Side-chain substitutions in a minibinder against an XRE family regulator

The target, an XRE family transcriptional regulator from Alteromonadaceae: MIHSTYPPSVVIKAFTWAYQEVGLNQAEAADLLGVSETSLSQTTLLGFEHGTTEYRRQLSFIRMYHLLIALSEGDSASMQTWFQQYQSEIKTTPKNLCFTSDGIERVTDYLRELKQTVELRPSLSHLRSANANSTARVVTH

The starting design, a 64-residue minibinder: QDFSLELLNKENEDKYLDAFLEAFEKYPKSGGKKSLKEIFLEVFKEYFPDFSDEEIRKYLRFLQ

Computed backbone of the complex, before any changes:
């Protein structure tokens, strides 16, 4: 049974917003979906059909974006910095991982684990980094 | 009652996705009468009626 399905035209709009928000360009977004940039540019109004790998990857990316924005409390700058920054737990940047075949899901799983840390949350991060004005930075669990 | 923390609950992942996509469906149909932020606020209040406008707006600051 297919749970609630969204029109491909809506999914492509939301995906376009999400990938621009994390700092990807159209060529990178096409790479992430496993399609040519020409194919992606030709689908910006209608989207990719239900059941295709492209459709599923778009939804996966949107889910990843949801967790990232929620963890960053709506702070786009914090989100973009995290997305492009080396993360020791995944041994690469989240951006680089997203270009691999299951990387979007792996970043999503990592974000779910991060909800118990506060490095992305501006309102909570200032409490944990009370000594951030010193020359030593302490990243705690 | 931090709305951002509530969105991180796994049980809300599908609800958030539905709300997010519904906002993108509704925004072009507004004919320019409502900002994307206004549409998001309306839709998110439908999906999360237990949270105040102020709580949802704080989360939505990623929108202009």

The site was mostly helical. Near the target's N-terminus, Y6, V10, K13, A14 and W17 offered a largely nonpolar surface. A stretch from I62 to A70 mixed hydrophobic side chains with R63 and H66 and led toward a loop at E73, G74 and D75, while R112 and K115 added positive charge. The four-helix binder met this site mainly through its second helix, with further contacts from the other three.

Every structure and binding effect described here was predicted by computation, and none was measured. Each mutant carried one substitution and was compared with the reference, meaning the best design up to that point.

Mutant 1. The substitution was D to Q at position 2, in the binder's opening loop, where the aspartate sat near the like charge of target E73. This mutant matched the reference in predicted binding. The glutamine made no lasting contact with the target. Repulsion at a presumably mobile chain end may have cost little to begin with, and the starting design remained the reference.

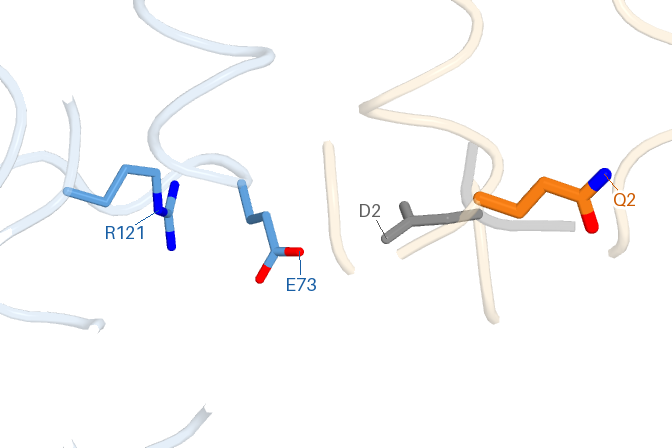
D to Q at binder position 2 with target E73 and R121, showing the old side chain in gray, the new one in orange and target residues in blue. Each close-up shows one of several predicted models, with close polar atoms joined by dashes; the description keeps to bonds found in a majority of the models.

Mutant 2. F to S at position 20 replaced a ring in the second helix that lay against target A14, I62 and Y65. Against the reference, predicted binding was stronger. The serine formed a hydrogen bond to target H66. Elsewhere, binder Y59 reached target G74, while binder F62 lost its contact with target W17 and its backbone hydrogen bond to G74. A small polar group probably suited the space beside H66 better than a bulky ring did. This mutant became the reference.

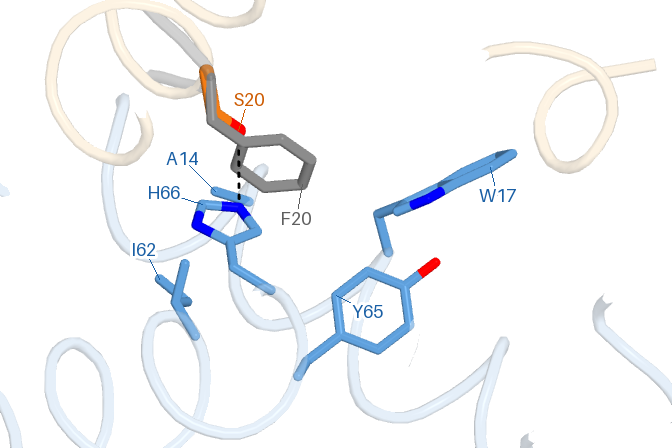
F to S at binder position 20, with target A14, W17, I62, Y65 and H66.

Mutant 3. S to L at position 4 changed a first-helix residue that rested against target E73. In the prediction, binding deteriorated sharply. The leucine still touched E73, and new contacts appeared, including binder L5 with target V118, but binder P28 left target K13 and binder Y59 left target G74. A larger, greasy group may have been a poor neighbor for the glutamate, though the contacts did not explain so large a loss. The binder kept S4.

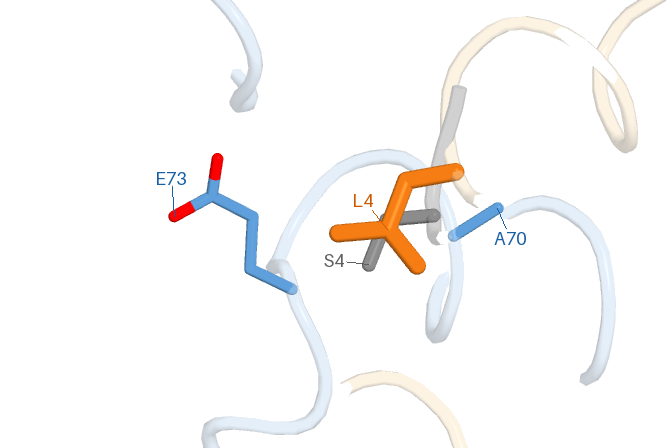
S to L at binder position 4, with target A70 and E73.

Mutant 4. F to T at position 62 altered the fourth helix, where the phenylalanine leaned on target I69 and G74. Predicted affinity fell far below that of the reference. The threonine touched target S76 and hydrogen-bonded to target Y65 instead, and binder F40 replaced L36 against target W17. The new polar contact apparently could not make up for the surface the ring had covered, and the substitution was dropped.

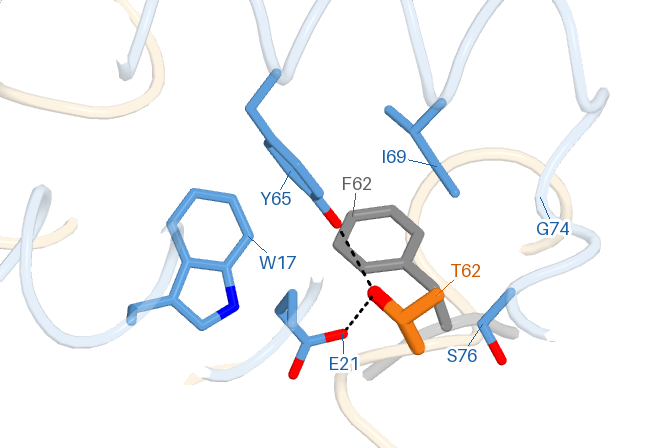
F to T at binder position 62, with target Y65, I69, G74 and S76.

Mutant 5. D to S at position 14 replaced a second-helix aspartate that formed a salt bridge with target R63 and both touched and hydrogen-bonded to target H3. The computed result was weaker binding. The serine found no stable partner, and binder F24 lost contact with target K13. Being short and neutral, serine probably could neither reach the histidine nor complement the arginine's charge. D14 stayed.

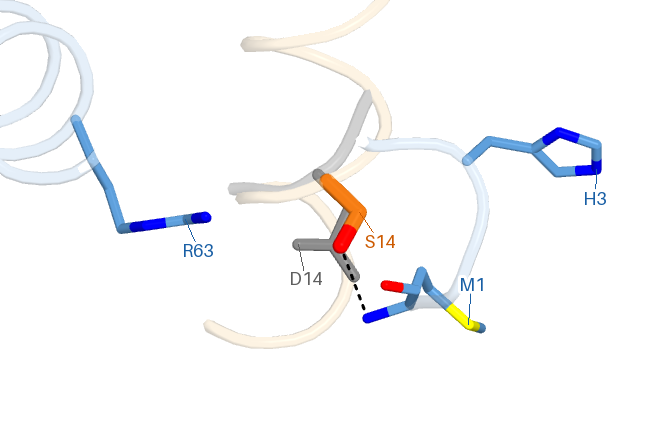
D to S at binder position 14, with target M1, H3 and R63.

Mutant 6. E to L at position 13 changed the adjacent glutamate, which made salt bridges to target R63 and R112 and lay against target L67. This mutant was predicted to underperform the reference. The leucine touched R63 and L67 but could form no salt bridge, and binder L8 came away from target A70 and L71. Between these arginines, a negative charge seemed to be worth more than added hydrophobic surface, and E13 was retained.

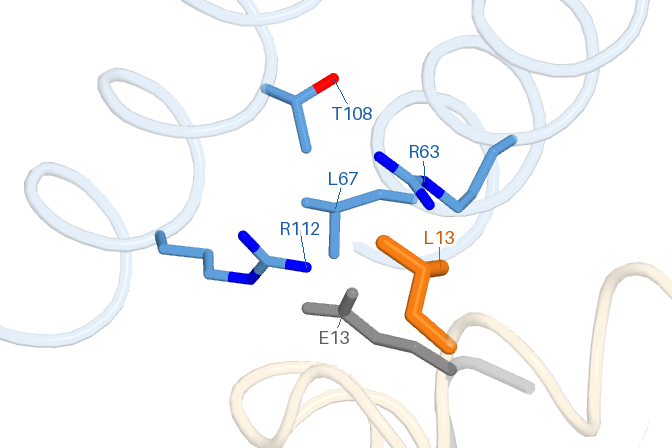
E to L at binder position 13, with target R63, L67 and R112.

Mutant 7. F to R at position 62 again replaced the ring that covered target I69 and G74. Compared with the reference, modelled binding was far weaker. The arginine only grazed target G74 and S76. Binder R61 also lost its hydrogen bond to the backbone of target E73, and binder L36 parted from target W17. Like threonine, arginine gave up the contact with I69, suggesting that this spot needed a broad nonpolar group. The reference kept F62.

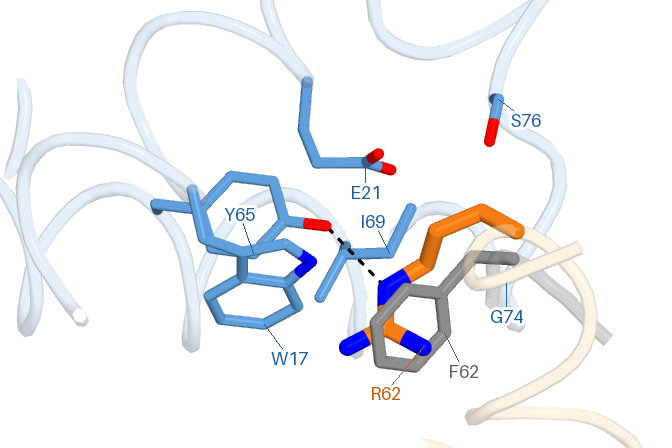
F to R at binder position 62, with target Y65, I69, G74 and S76.

Mutant 8. L to T at position 17 changed a second-helix leucine in light contact with target I62, R63 and H66. Binding was predicted to deteriorate. The threonine settled against R63 and H66 but no longer reached I62, and binder Y59 lost target I69. Threonine is shorter than leucine and less favorable in a helix, either of which may have outweighed its closer contacts. L17 remained.

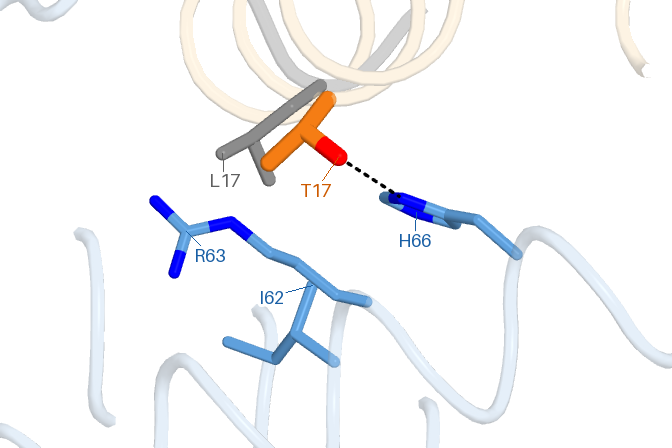
L to T at binder position 17, with target I62, R63 and H66.

Mutant 9. L to P at position 8 replaced a first-helix leucine that sat among target L67, A70, L71 and K115 and made a backbone hydrogen bond with K115. Predicted affinity stayed about level. The binder shifted on the target, bringing the proline against target H66, L67 and A70, and binder F40 against target W17. Proline often disrupts a helix, but here the rearranged contacts may have offset what was lost. The reference was unchanged.

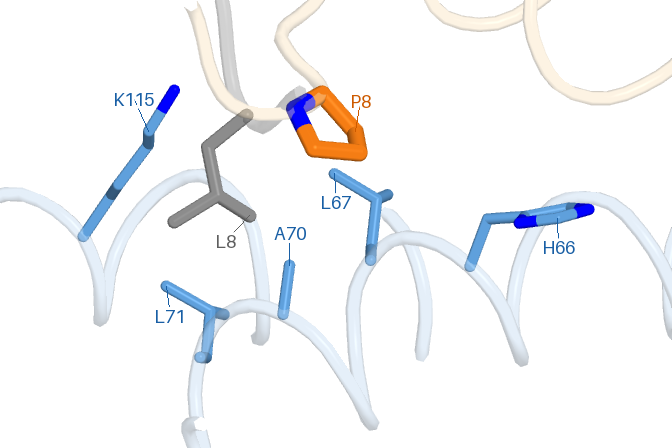
L to P at binder position 8, with target H66, L67, A70, L71 and K115.

Mutant 10. F to Y at position 24 added a hydroxyl to a second-helix ring nestled against target K13, A14 and W17. The computation gave weaker binding. The tyrosine kept A14 and W17 and even hydrogen-bonded to W17, but it lost K13. Accommodating the hydroxyl probably moved the ring off the lysine, whose long aliphatic stem can serve as a packing surface. F24 was kept.

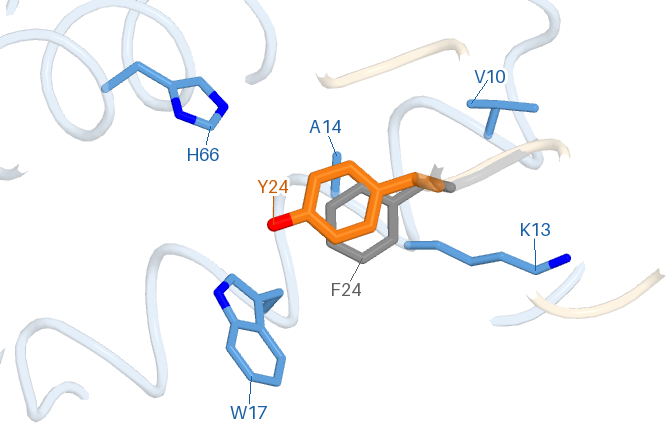
F to Y at binder position 24, with target K13, A14 and W17.

Mutant 11. Y to W at position 16 enlarged a second-helix aromatic residue that rested on target H66. The binder carrying it fell short of the reference in predicted binding. The tryptophan also lay on H66 and gained no other partner, while binder F62 took the place of L36 at target W17 and binder Y59 left target G74. Extra bulk over the histidine may have disturbed how the other helices sat. The substitution was not carried forward.

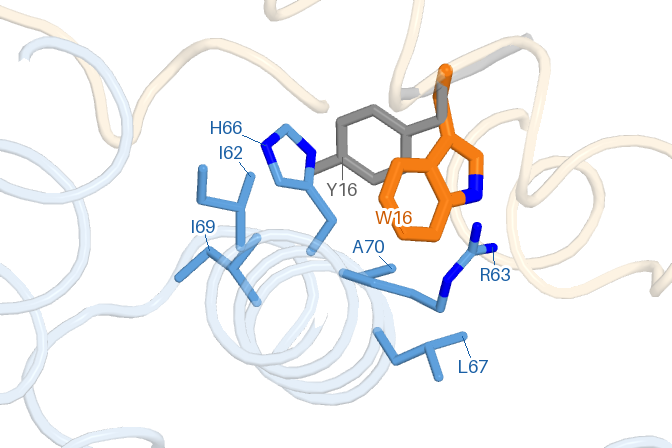
Y to W at binder position 16, with target H66, L67, I69 and A70.

Mutant 12. D to L at position 18 changed a second-helix residue linked to target Y6 by a backbone hydrogen bond. Set against the reference, predicted binding was weaker. The leucine lay against Y6 without that bond. The target's N-terminal loop possibly favored a small polar neighbor, although the contacts alone did not settle the reason. D18 stayed in place.

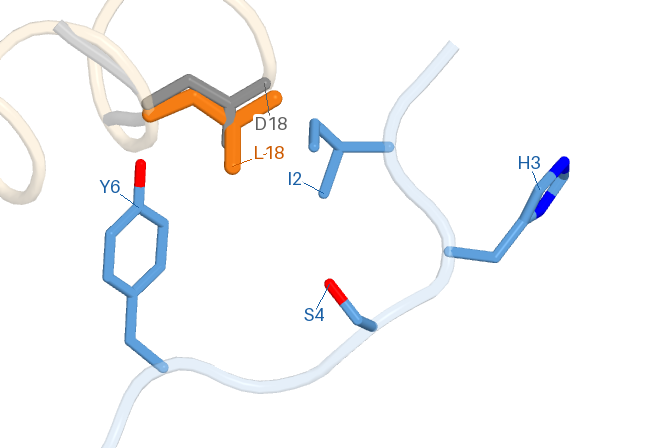
D to L at binder position 18, with target I2, H3, S4 and Y6.

Mutant 13. Y to N at position 16 exchanged the ring on target H66 for a small amide. Binding was predicted to improve. The asparagine only brushed H66, but binder S20 now fitted against that histidine as well as hydrogen-bonding to it. Binder L7 also reached target A70, and binder D18 reached target I2. Together with the tryptophan result, this suggested that less bulk at position 16 let other parts of the interface close up. This mutant, carrying both S20 and N16, became the reference.

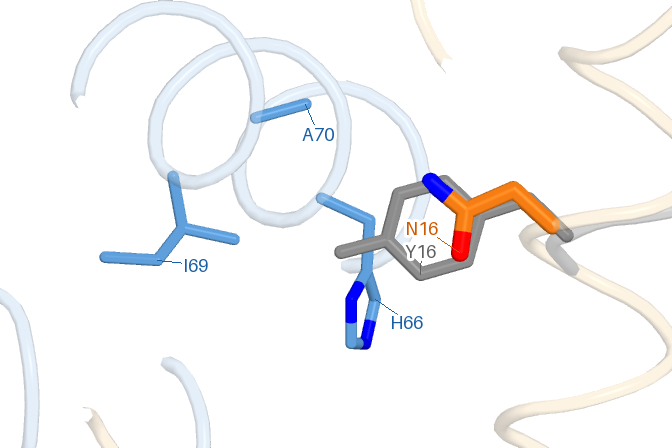
Y to N at binder position 16, with target H66, I69 and A70.

Mutant 14. L to Y at position 63 changed a leucine in the binder's closing loop that touched target W17. Relative to the reference, computed affinity fell steeply. The tyrosine kept W17 and added a hydrogen bond to target H66, but in the first helix, binder S4, L7 and L8 lost target E73, A70 and L71, respectively. A large ring reaching toward H66 may have crowded that region and changed the binder's seating. L63 was retained.

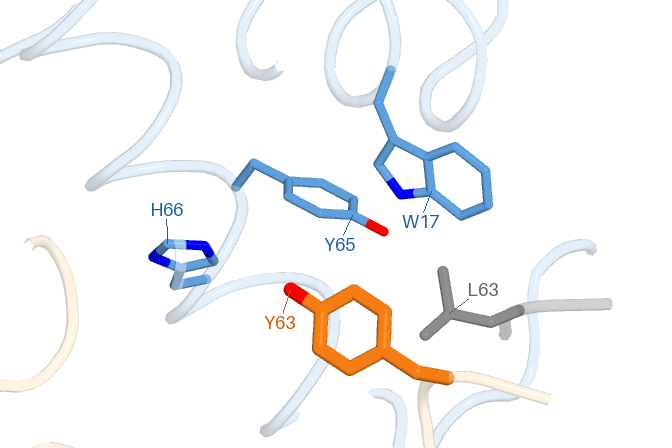
L to Y at binder position 63, with target W17, Y65 and H66.

Mutant 15. F to Q at position 24 put a flexible amide in place of the ring on target K13, A14 and W17. The computed outcome was much weaker binding. The mutant could not be placed reliably on the target, so no new contacts could be assigned. A polar side chain was probably a poor fit for this largely nonpolar patch, and the reference stood.

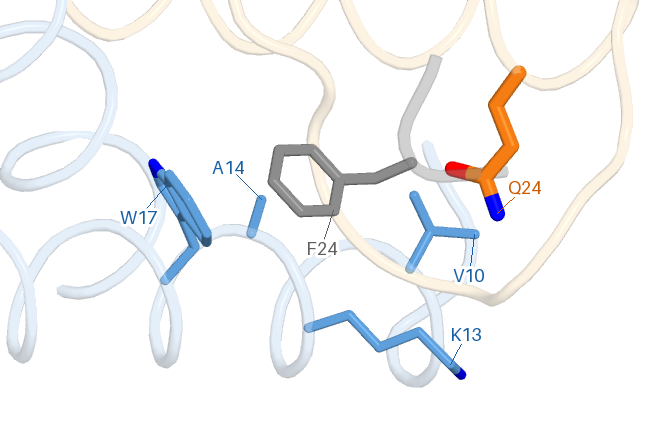
F to Q at binder position 24, with the mutant laid onto the reference's pose beside target V10, K13, A14 and W17.

Mutant 16. S to M at position 20 lengthened the residue that touched and hydrogen-bonded to target H66. This mutant trailed the reference by a wide margin in predicted binding. The methionine spread across target A14, W17, I62, Y65 and H66, but the serine's hydrogen bond was gone, and binder L36 and Y59 lost target W17 and G74, respectively. As with the original phenylalanine, a large side chain touched more of the target yet fared worse, perhaps by propping the surfaces apart. S20 stayed.

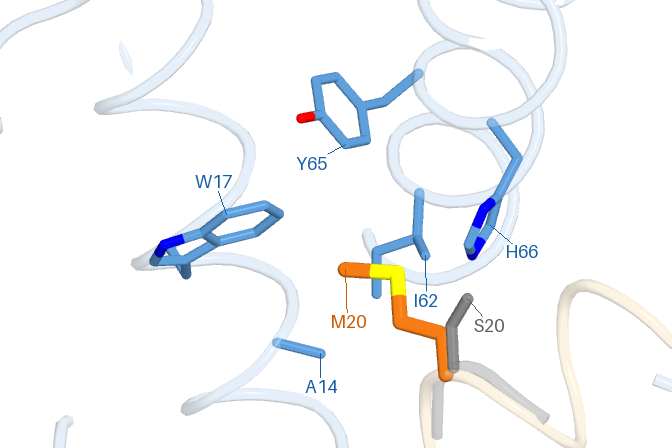
S to M at binder position 20, with target A14, W17, I62, Y65 and H66.

Mutant 17. L to V at position 8 shortened a leucine that, in this reference, contacted target A70, L71 and K115, with a backbone hydrogen bond to K115. Against the reference, predicted binding was about equivalent. The valine touched target L67, A70 and K115, while binder L5 moved onto A70 and L71 and binder N9 hydrogen-bonded to K115. Its neighbors seemed to take over the leucine's roles. With no clear gain, L8 remained.

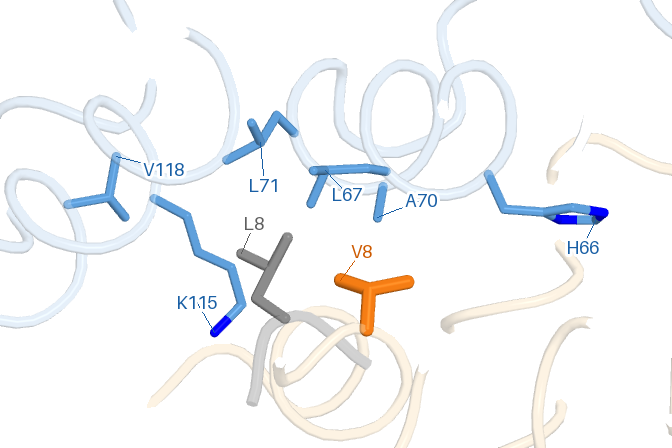
L to V at binder position 8, with target L67, A70, L71 and K115.

Mutant 18. F to M at position 24 swapped the ring on target K13, A14 and W17 for a flexible nonpolar chain. Modelled binding deteriorated greatly. The methionine held A14 and W17 but, like tyrosine, lost K13, and binder P28 also came off that lysine. Hydrophobicity alone appeared insufficient here, and the flat, rigid shape of phenylalanine probably mattered too. The substitution was discarded.

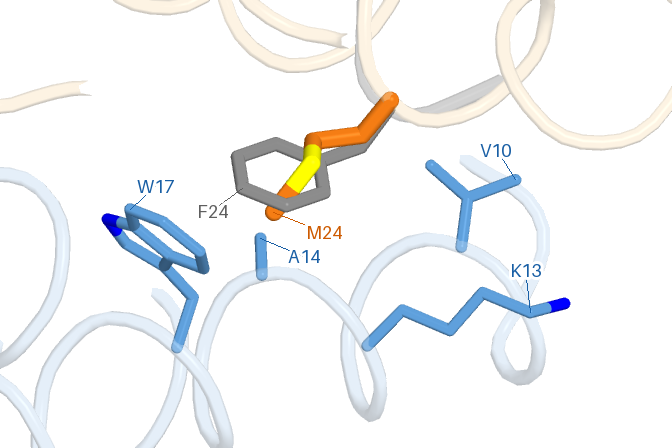
F to M at binder position 24, with target V10, K13, A14 and W17.

The best design overall was mutant 13, which combined F to S at position 20 with Y to N at position 16. It was predicted to bind far better than the starting design, and its interface was modelled with confidence.

The final sequence: QDFSLELLNKENEDKNLDASLEAFEKYPKSGGKKSLKEIFLEVFKEYFPDFSDEEIRKYLRFLQ

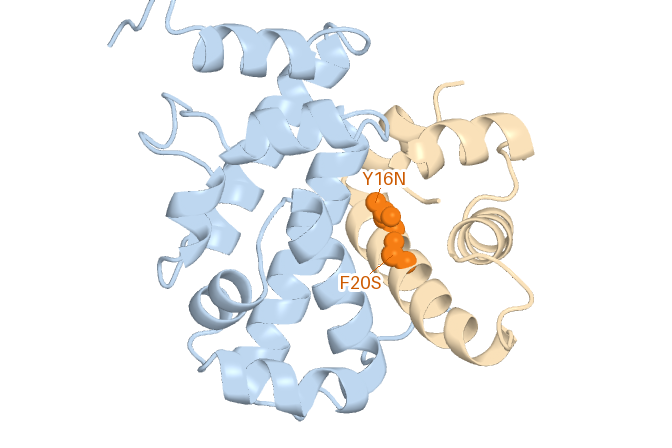
The whole final complex, with the target in pale blue, the binder in pale orange and the side chains that differ from the start as orange spheres.

Against this target, the predictions favored a binder with small polar residues facing target H66 and nonpolar groups on the patches around it. Serine did best at binder position 20 and asparagine at position 16. Phenylalanine was preferred at position 24, against target K13, A14 and W17, and at position 62, against target I69 and G74. Acidic side chains at positions 13 and 14 complemented target R112 and R63. Leucine at positions 17 and 63, aspartate at 18 and serine at 4 were also favored, though each was compared with only one alternative. Positions 2 and 8 tolerated the substitutions tried.

The predictions argued against crowding target H66, replacing either of those phenylalanines, neutralizing the acids that faced the arginines, or putting leucine at binder position 4 or 18. They also gave no automatic reward for a new hydrogen bond: T62, Y24 and Y63 in the binder each made one, and each lowered predicted binding.